The starting design is a 63-residue minibinder that lies against a response regulatory domain-containing protein from Eubacteriales, mainly through its own second helix.

Target: MRRIVLDAQYSVMTSALTMALKHGRPDFQVQNAGPKTKDIVKLCRSCRADVLLLEVCPHPPRTLQDRLLLANDLRDVCPHCKTVLLVDEAEYPELATAVCLAKKDHIVDDFVYASVSPAYLSAMMDTL

Starting design: MSEELESLEKRYSELQESLDEHIAKRKRRGRKRTESEEAIEDYYISQIFRIALEITRAIRREQ

Here is the predicted structure of the unmutated complex.
Amino acid sequence: MRRIVLDAQYSVMTSALTMALKHGRPDFQVQNAGPKTKDIVKLCRSCRADVLLLEVCPHPPRTLQDRLLLANDLRDVCPHCKTVLLVDEAEYPELATAVCLAKKDHIVDDFVYASVSPAYLSAMMDTL
Amino acid sequence: MSEELESLEKRYSELQESLDEHIAKRKRRGRKRTESEEAIEDYYISQIFRIALEITRAIRREQ
């Protein structure tokens, strides 16, 4: 069983991600951070999250810089929690390049493009 | 913009309903999910995920 925390801008995306993850692995515990969550790091600690899956877009509070700061804080508080970035590479190709570099530089543990298959997403979440 | 989003949301709802009906039929059968049923569910999940992405893009265009 894996515990996954999600944060994305719109509920349609968090619902679709939850559905995709639980279809591949029904035993996953998936929790959406939600609009009222002011401290995602504290949430990850309290639920003992194994993975934090974060959408990145060009606008605050979900910019790459915002997410990298969050990942840094997470490393101190939840050193076993893996950080995965999700980016829409078709809409934001330059941002997608920067996300890839953040993974390459070990600032985050992995990333996925929004074009990812649901099956691949579930498999990645299980192996991190 | 508004018309595009409304169309996407309708498609999303229709796909979700179709998946729910398929799952309900499968559960009433009471047997292990077959490869055919799995493939059908994978198809619906993939389509719903793509539509969710399109909805996200459409909302962002509105700001």

The binder's I45, I48, F49, A52, L53 and I55 cover a largely nonpolar patch that includes target V12, M13, A16, L17, M19, A114 and P118. At one end, binder D42 hydrogen bonds to target H23. At the other, binder T56 and I59 rest on target Y10, while binder R57 forms salt bridges with target D88 and E91, and binder R60 with target E55.

All structures are computed, and each effect comes from scoring a predicted interface, with nothing measured. Every swap is in the binder, and each design is compared with the best so far, called the reference.

## Design 1: positions 49 and 59

What follows from F to Y at position 49 and I to A at position 59?

Result: Predicted affinity rises, and this design becomes the reference. Y49 keeps the ring's contacts with target A16, L17 and P118, adds M13, and hydrogen bonds to the backbone of target A114. The smaller A59 still touches target Y10. A hydroxyl finding a partner beside a nonpolar patch may help, but the swaps are not separated.

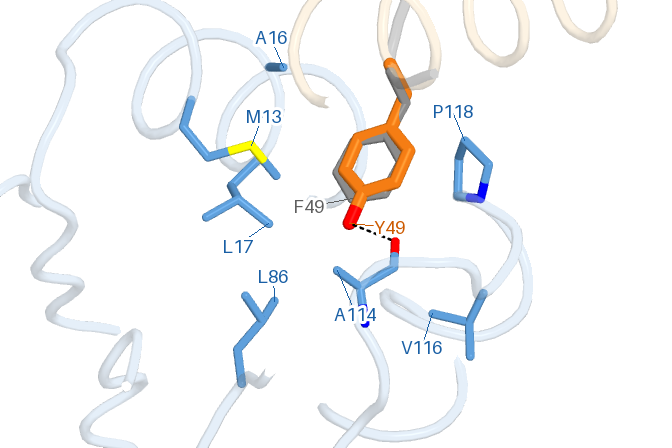
F to Y at position 49 near target M13, A16, L17, A114 and P118, with the old side chain gray, the new one orange and target residues blue. In every panel, a dashed line is a polar contact in that particular model; some don't hold up in repeat predictions, and the text doesn't count them.

## Design 2: positions 19 and 59

How does the design fare with L to M at position 19 and A to L at position 59?

Result: The score is essentially level, so the reference stays. Position 19 loses its faint contact with target M19. Leucine at 59 meets target Y10 just as alanine does, suggesting that extra bulk adds little there.

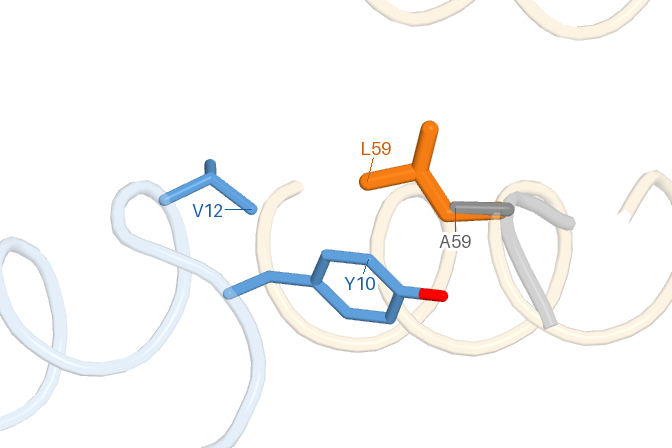
A to L at position 59 beside target Y10 and V12.

## Design 3: positions 12 and 56

What about Y to F at position 12 with T to S at position 56?

Result: Predicted binding hardly moves, and neither swap is kept. F12 lies against target V12 without needing a hydroxyl. Serine lacks threonine's methyl group and only grazes target Y10, a loss the design appears to tolerate.

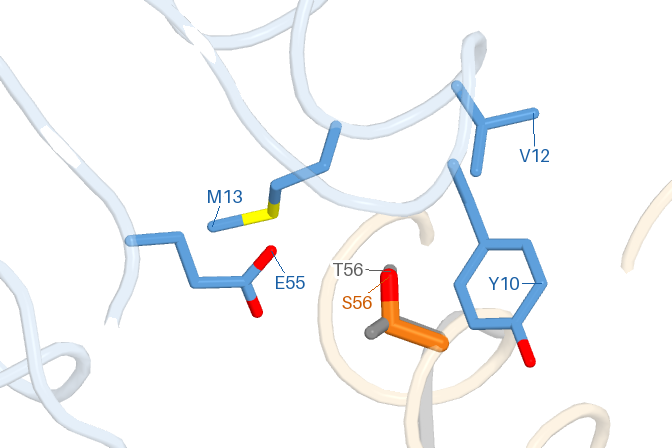
T to S at position 56 near target Y10, V12 and M13.

## Design 4: positions 33 and 63

Do R to M at position 33 and Q to D at position 63 matter?

Result: By the score they make no real difference, and the reference stands. Both sit in binder loops. Position 33 gives up a marginal contact with target H23, while D63 keeps a hydrogen bond to target Y10 but loses the one to Q9.

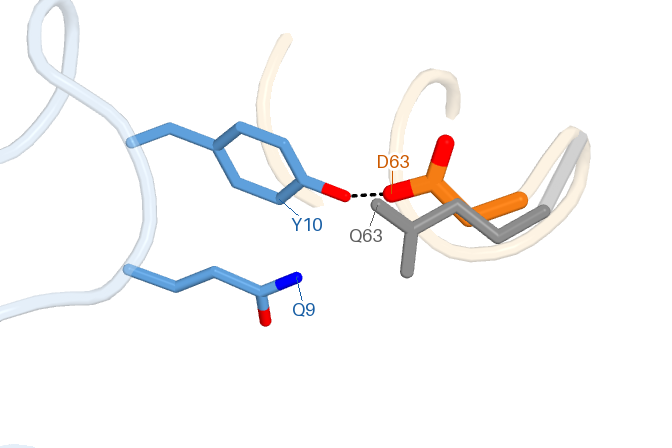
Q to D at position 63 beside target Q9 and Y10.

## Design 5: positions 57 and 60

What happens with R to H at position 57 and R to K at position 60?

Result: The pair is predicted to impair binding and is dropped. The mostly uncharged histidine replaces a salt bridge to target D88 with a hydrogen bond. K60 pairs with D88 instead, abandoning target E55 and Q9. Arginine's broad, charged tip may serve this acidic region better, though either swap could be responsible.

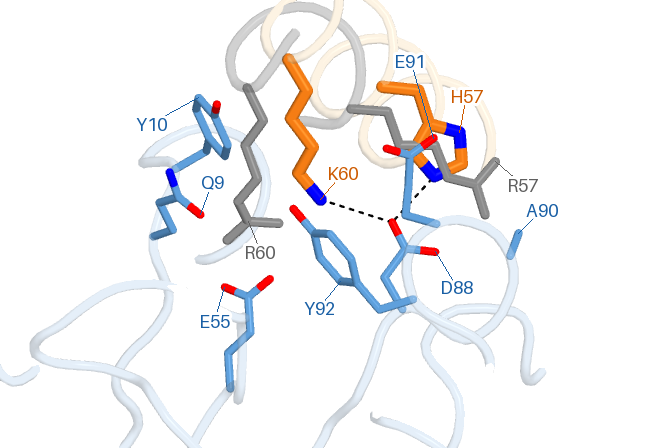
R to H at position 57 and R to K at position 60 near target Q9, Y10, E55, D88 and E91.

## Design 6: positions 57 and 61

What is the effect of R to M at position 57 and R to K at position 61?

Result: This design is inferior by the score and is set aside. M57 still lies against target E91 but cannot form a salt bridge with D88. Position 61 loses only a glancing contact with target E91. Together with design 5, this points to the charge at 57 as useful.

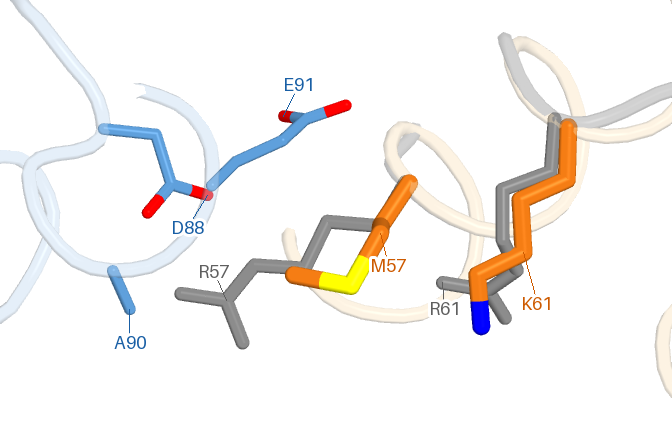
R to M at position 57 and R to K at position 61 near target D88, A90 and E91.

## Design 7: positions 49 and 53

How do Y to L at position 49 and L to F at position 53 compare with the reference?

Result: Predicted affinity holds steady, so the reference remains. L49 retains target A16 and L17 but loses M13, P118 and the backbone hydrogen bond. The larger F53 reaches target M13, L86 and D88 as well as A114, possibly making up the difference.

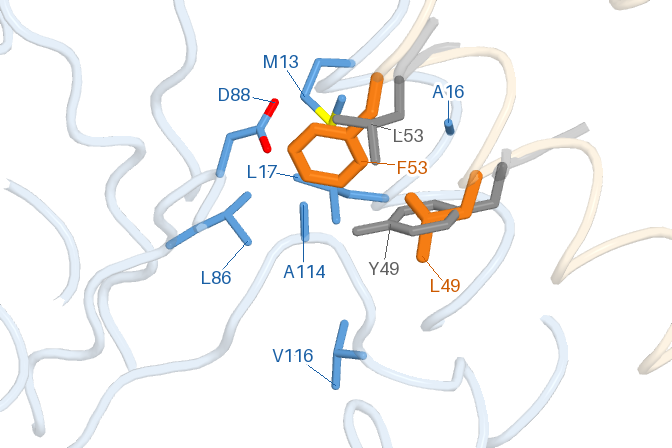
Y to L at position 49 and L to F at position 53 among target M13, A16, L17, L86, D88 and A114.

## Design 8: positions 52 and 59

What comes of A to L at position 52 and A to I at position 59?

Result: The design ties with the reference by the score and is not kept. L52 adds target A16 to its contact with V12, but binder Y12 and T56 lose their contacts with target V12 and Y10, respectively. Restoring isoleucine at 59 brings no evident penalty, hinting that design 1 owes more to its tyrosine.

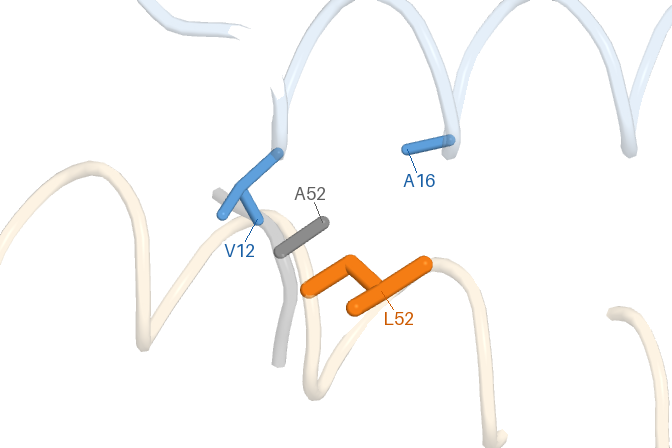
A to L at position 52 beside target V12 and A16.

## Design 9: positions 12 and 63

What if Y to F at position 12 accompanies Q to M at position 63?

Result: No clear change in binding is predicted, and the reference stays. F12 again covers target V12. M63 trades hydrogen bonds with target Q9 and Y10 for a contact with target H59, so those terminal bonds seem dispensable.

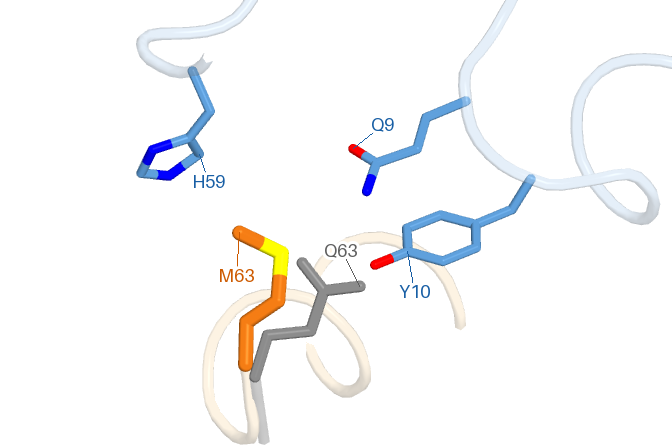
Q to M at position 63 near target Q9, Y10 and H59.

## Design 10: positions 19 and 49

Where do L to N at position 19 and Y to L at position 49 leave the design?

Result: It scores about the same, and neither swap carries forward. N19, like leucine, only brushes target M19. L49 covers target A16, L17 and P118 without bonding to A114. Neither a ring nor that hydrogen bond therefore looks essential at 49.

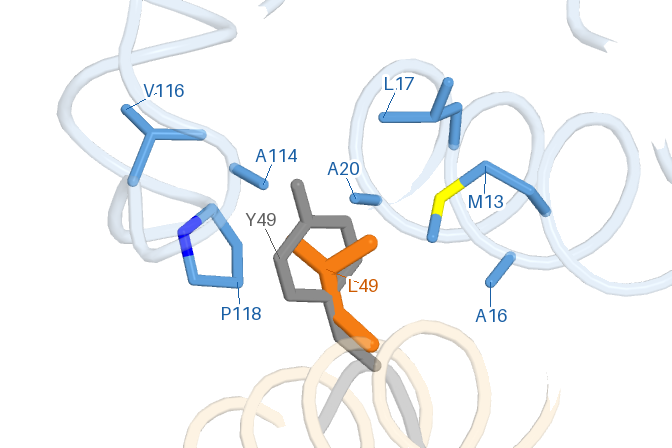
Y to L at position 49 among target M13, A16, L17, A114 and P118.

## Design 11: positions 45 and 52

What do I to K at position 45 and A to R at position 52 do?

Result: Predicted affinity falls sharply, and the design is discarded. The binder cannot be placed reliably, so its new contacts are unknown. In the reference, I45 sits against target M19, H23 and P118, and A52 against target V12. Putting two charges onto this largely nonpolar surface is a plausible cause.

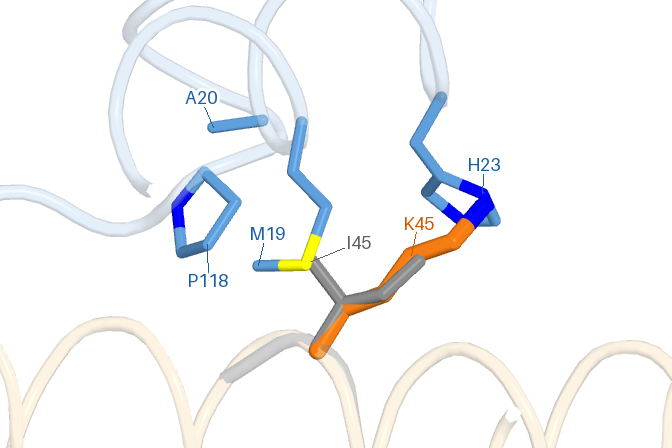
I to K at position 45, laid onto the earlier design's pose, near target M19, A20, H23 and P118.

## Design 12: positions 19 and 49

How does L to G at position 19 play out with Y to F at position 49?

Result: The design is inferior by the score, leaving the reference in place. F49 loses target P118 and the hydrogen bond to A114, while G19 makes no lasting contact. Leucine at 49 is tolerated without that bond, so its loss is an incomplete explanation. Glycine may also destabilize the binder's first helix.

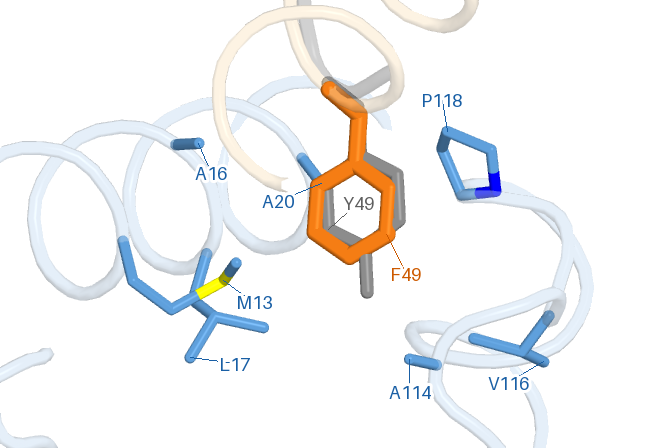
Y to F at position 49 among target M13, A16, L17, A114 and P118.

## Design 13: positions 19 and 46

What follows from L to Y at position 19 and S to D at position 46?

Result: These swaps are predicted to improve binding, and both join Y49 and A59 in the new reference. Binder Y19 settles against target M19, which binder Q16 now also touches. D46, like serine, only skims target P118. Aromatic rings pair well with methionine, making the tyrosine a plausible contributor, although it is not tested alone.

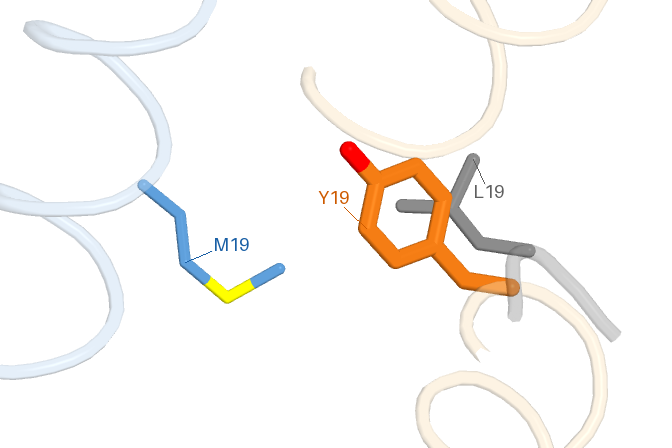
L to Y at position 19 beside target M19.

## Design 14: positions 16 and 56

What changes with Q to T at position 16 and T to S at position 56?

Result: Very little changes by the score, and the reference holds. The shorter T16 no longer reaches target M19, and S56 again loosens the contact with target Y10. Neither contact appears critical.

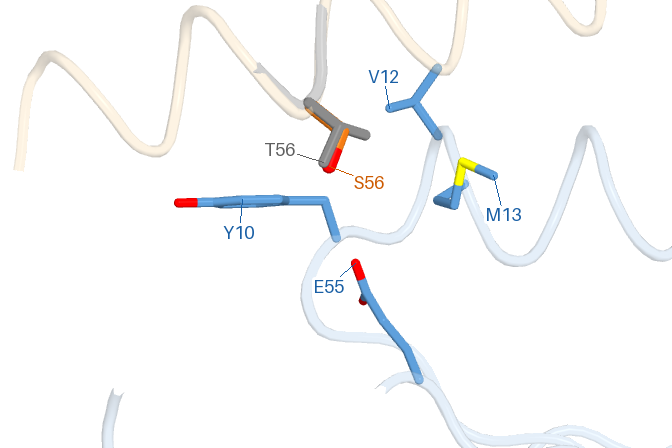
T to S at position 56 near target Y10, V12, M13 and E55.

## Design 15: positions 41 and 45

How does the design respond to E to D at position 41 and I to R at position 45?

Result: Predicted affinity falls, so both swaps are dropped. Position 41 stays marginal to target H23. R45 gains a hydrogen bond to that histidine but loses target A20, and binder Q16 and Y19 lose target M19. A long, charged side chain probably fits here less well than compact isoleucine.

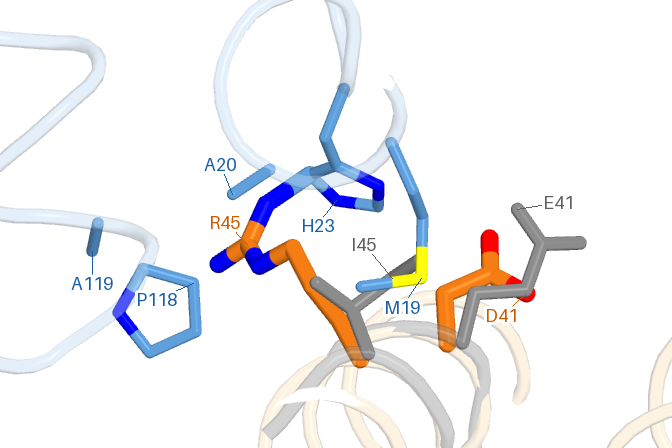
I to R at position 45 and E to D at position 41 near target M19, A20, H23 and P118.

## Design 16: positions 52 and 59

What about A to L at position 52 with A to S at position 59?

Result: The score shows no real shift, and the reference is retained. L52 again gains target A16, and S59 still meets target Y10. Binder Y12, Q16 and Y19 lose their contacts with target V12 or M19, so gains and losses may offset each other.

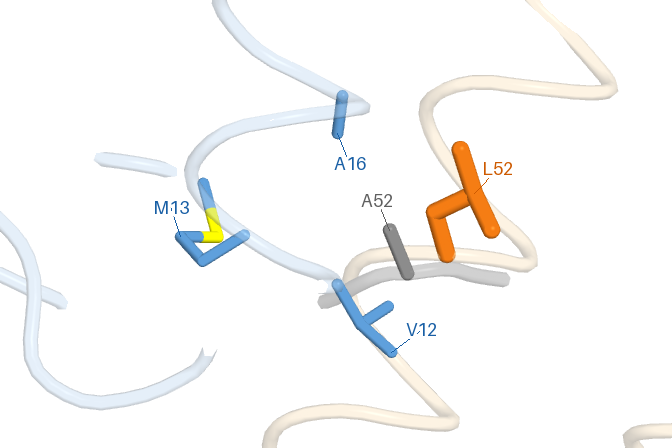
A to L at position 52 near target V12, M13 and A16.

## Design 17: positions 12 and 16

Do Y to F at position 12 and Q to L at position 16 alter the picture?

Result: Predicted binding is much the same, and neither is adopted. F12 keeps target V12 and L16 keeps target M19. Making these first-helix positions more hydrophobic brings no apparent benefit.

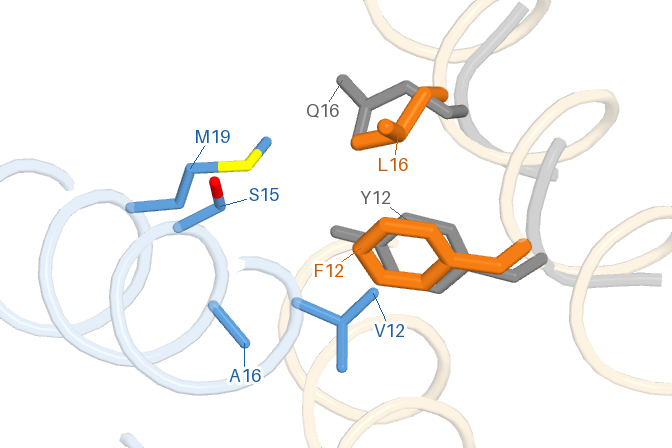
Y to F at position 12 and Q to L at position 16 near target V12, S15, A16 and M19.

## Design 18: positions 45 and 50

What happens with I to W at position 45 and R to L at position 50?

Result: The design is far inferior by the score and is rejected. W45 touches target M19 and H23 but loses A20 and P118, and binder Q16 and Y19 lose target M19. L50 cannot replace arginine's hydrogen bond to the backbone of target S115. Excess bulk at 45, the missing bond or both could explain the drop.

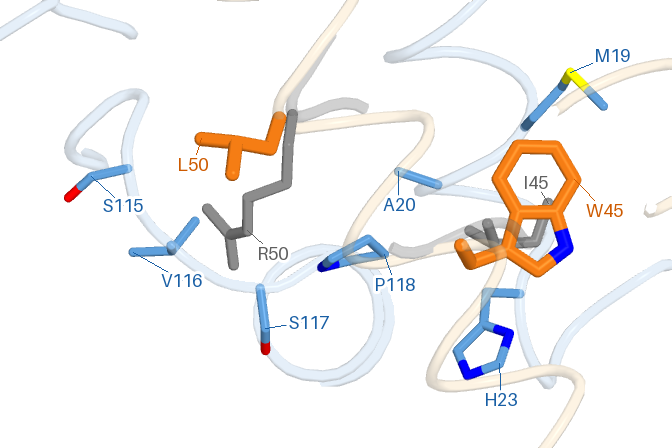
I to W at position 45 and R to L at position 50 near target M19, A20, H23, S115 and P118.

## Design 19: positions 35 and 54

What comes of E to G at position 35 and E to K at position 54?

Result: Predicted affinity is effectively unchanged, and the reference stays. Neither second-helix position makes a consistent contact with the target, before or after.

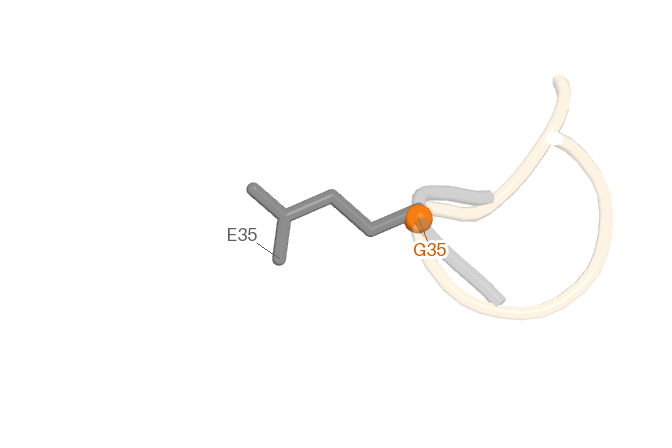
E to G at position 35, with no target residue close enough to be drawn.

## What this target wants

Design 13 is the best overall, superior to the start by the score and with a confidently predicted interface. It carries Y19, D46, Y49 and A59.

Final design: MSEELESLEKRYSELQESYDEHIAKRKRRGRKRTESEEAIEDYYIDQIYRIALEITRAARREQ

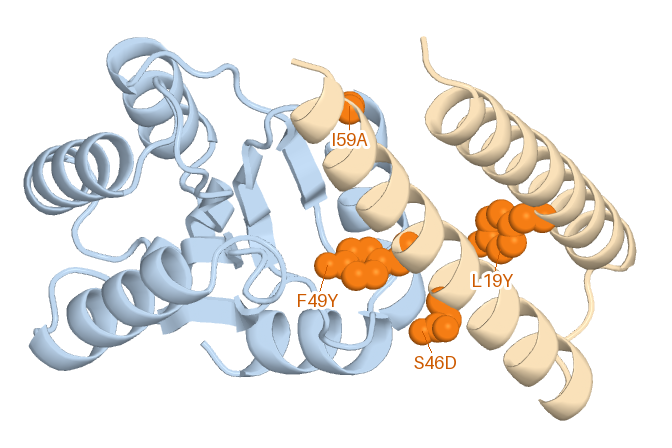
The whole final complex, with the target pale blue, the binder pale orange and side chains that differ from the start as orange spheres.

The predictions favor a helix with a nonpolar face over the target's V12 to A20 stretch and P118. Binder position 45 does best as isoleucine: every design with lysine, arginine or tryptophan there scores lower, though each has a second swap. Position 49 suits a large, mostly nonpolar side chain, with tyrosine adding a backbone hydrogen bond and leucine also tolerated. Position 52 accepts alanine or leucine, and 53 leucine or phenylalanine. Tyrosine at 19 offers extra cover for target M19.

Around this core, the predictions favor keeping binder R57 and R60 opposite target D88 and E55, and R50 beside the backbone of target S115. Binder positions 12, 16, 56, 59 and 63 tolerate the alternatives tried. The changes they argue against are charge at 45 or 52, a bulky ring at 45, loss of the arginine at 57 and, more tentatively, glycine at 19.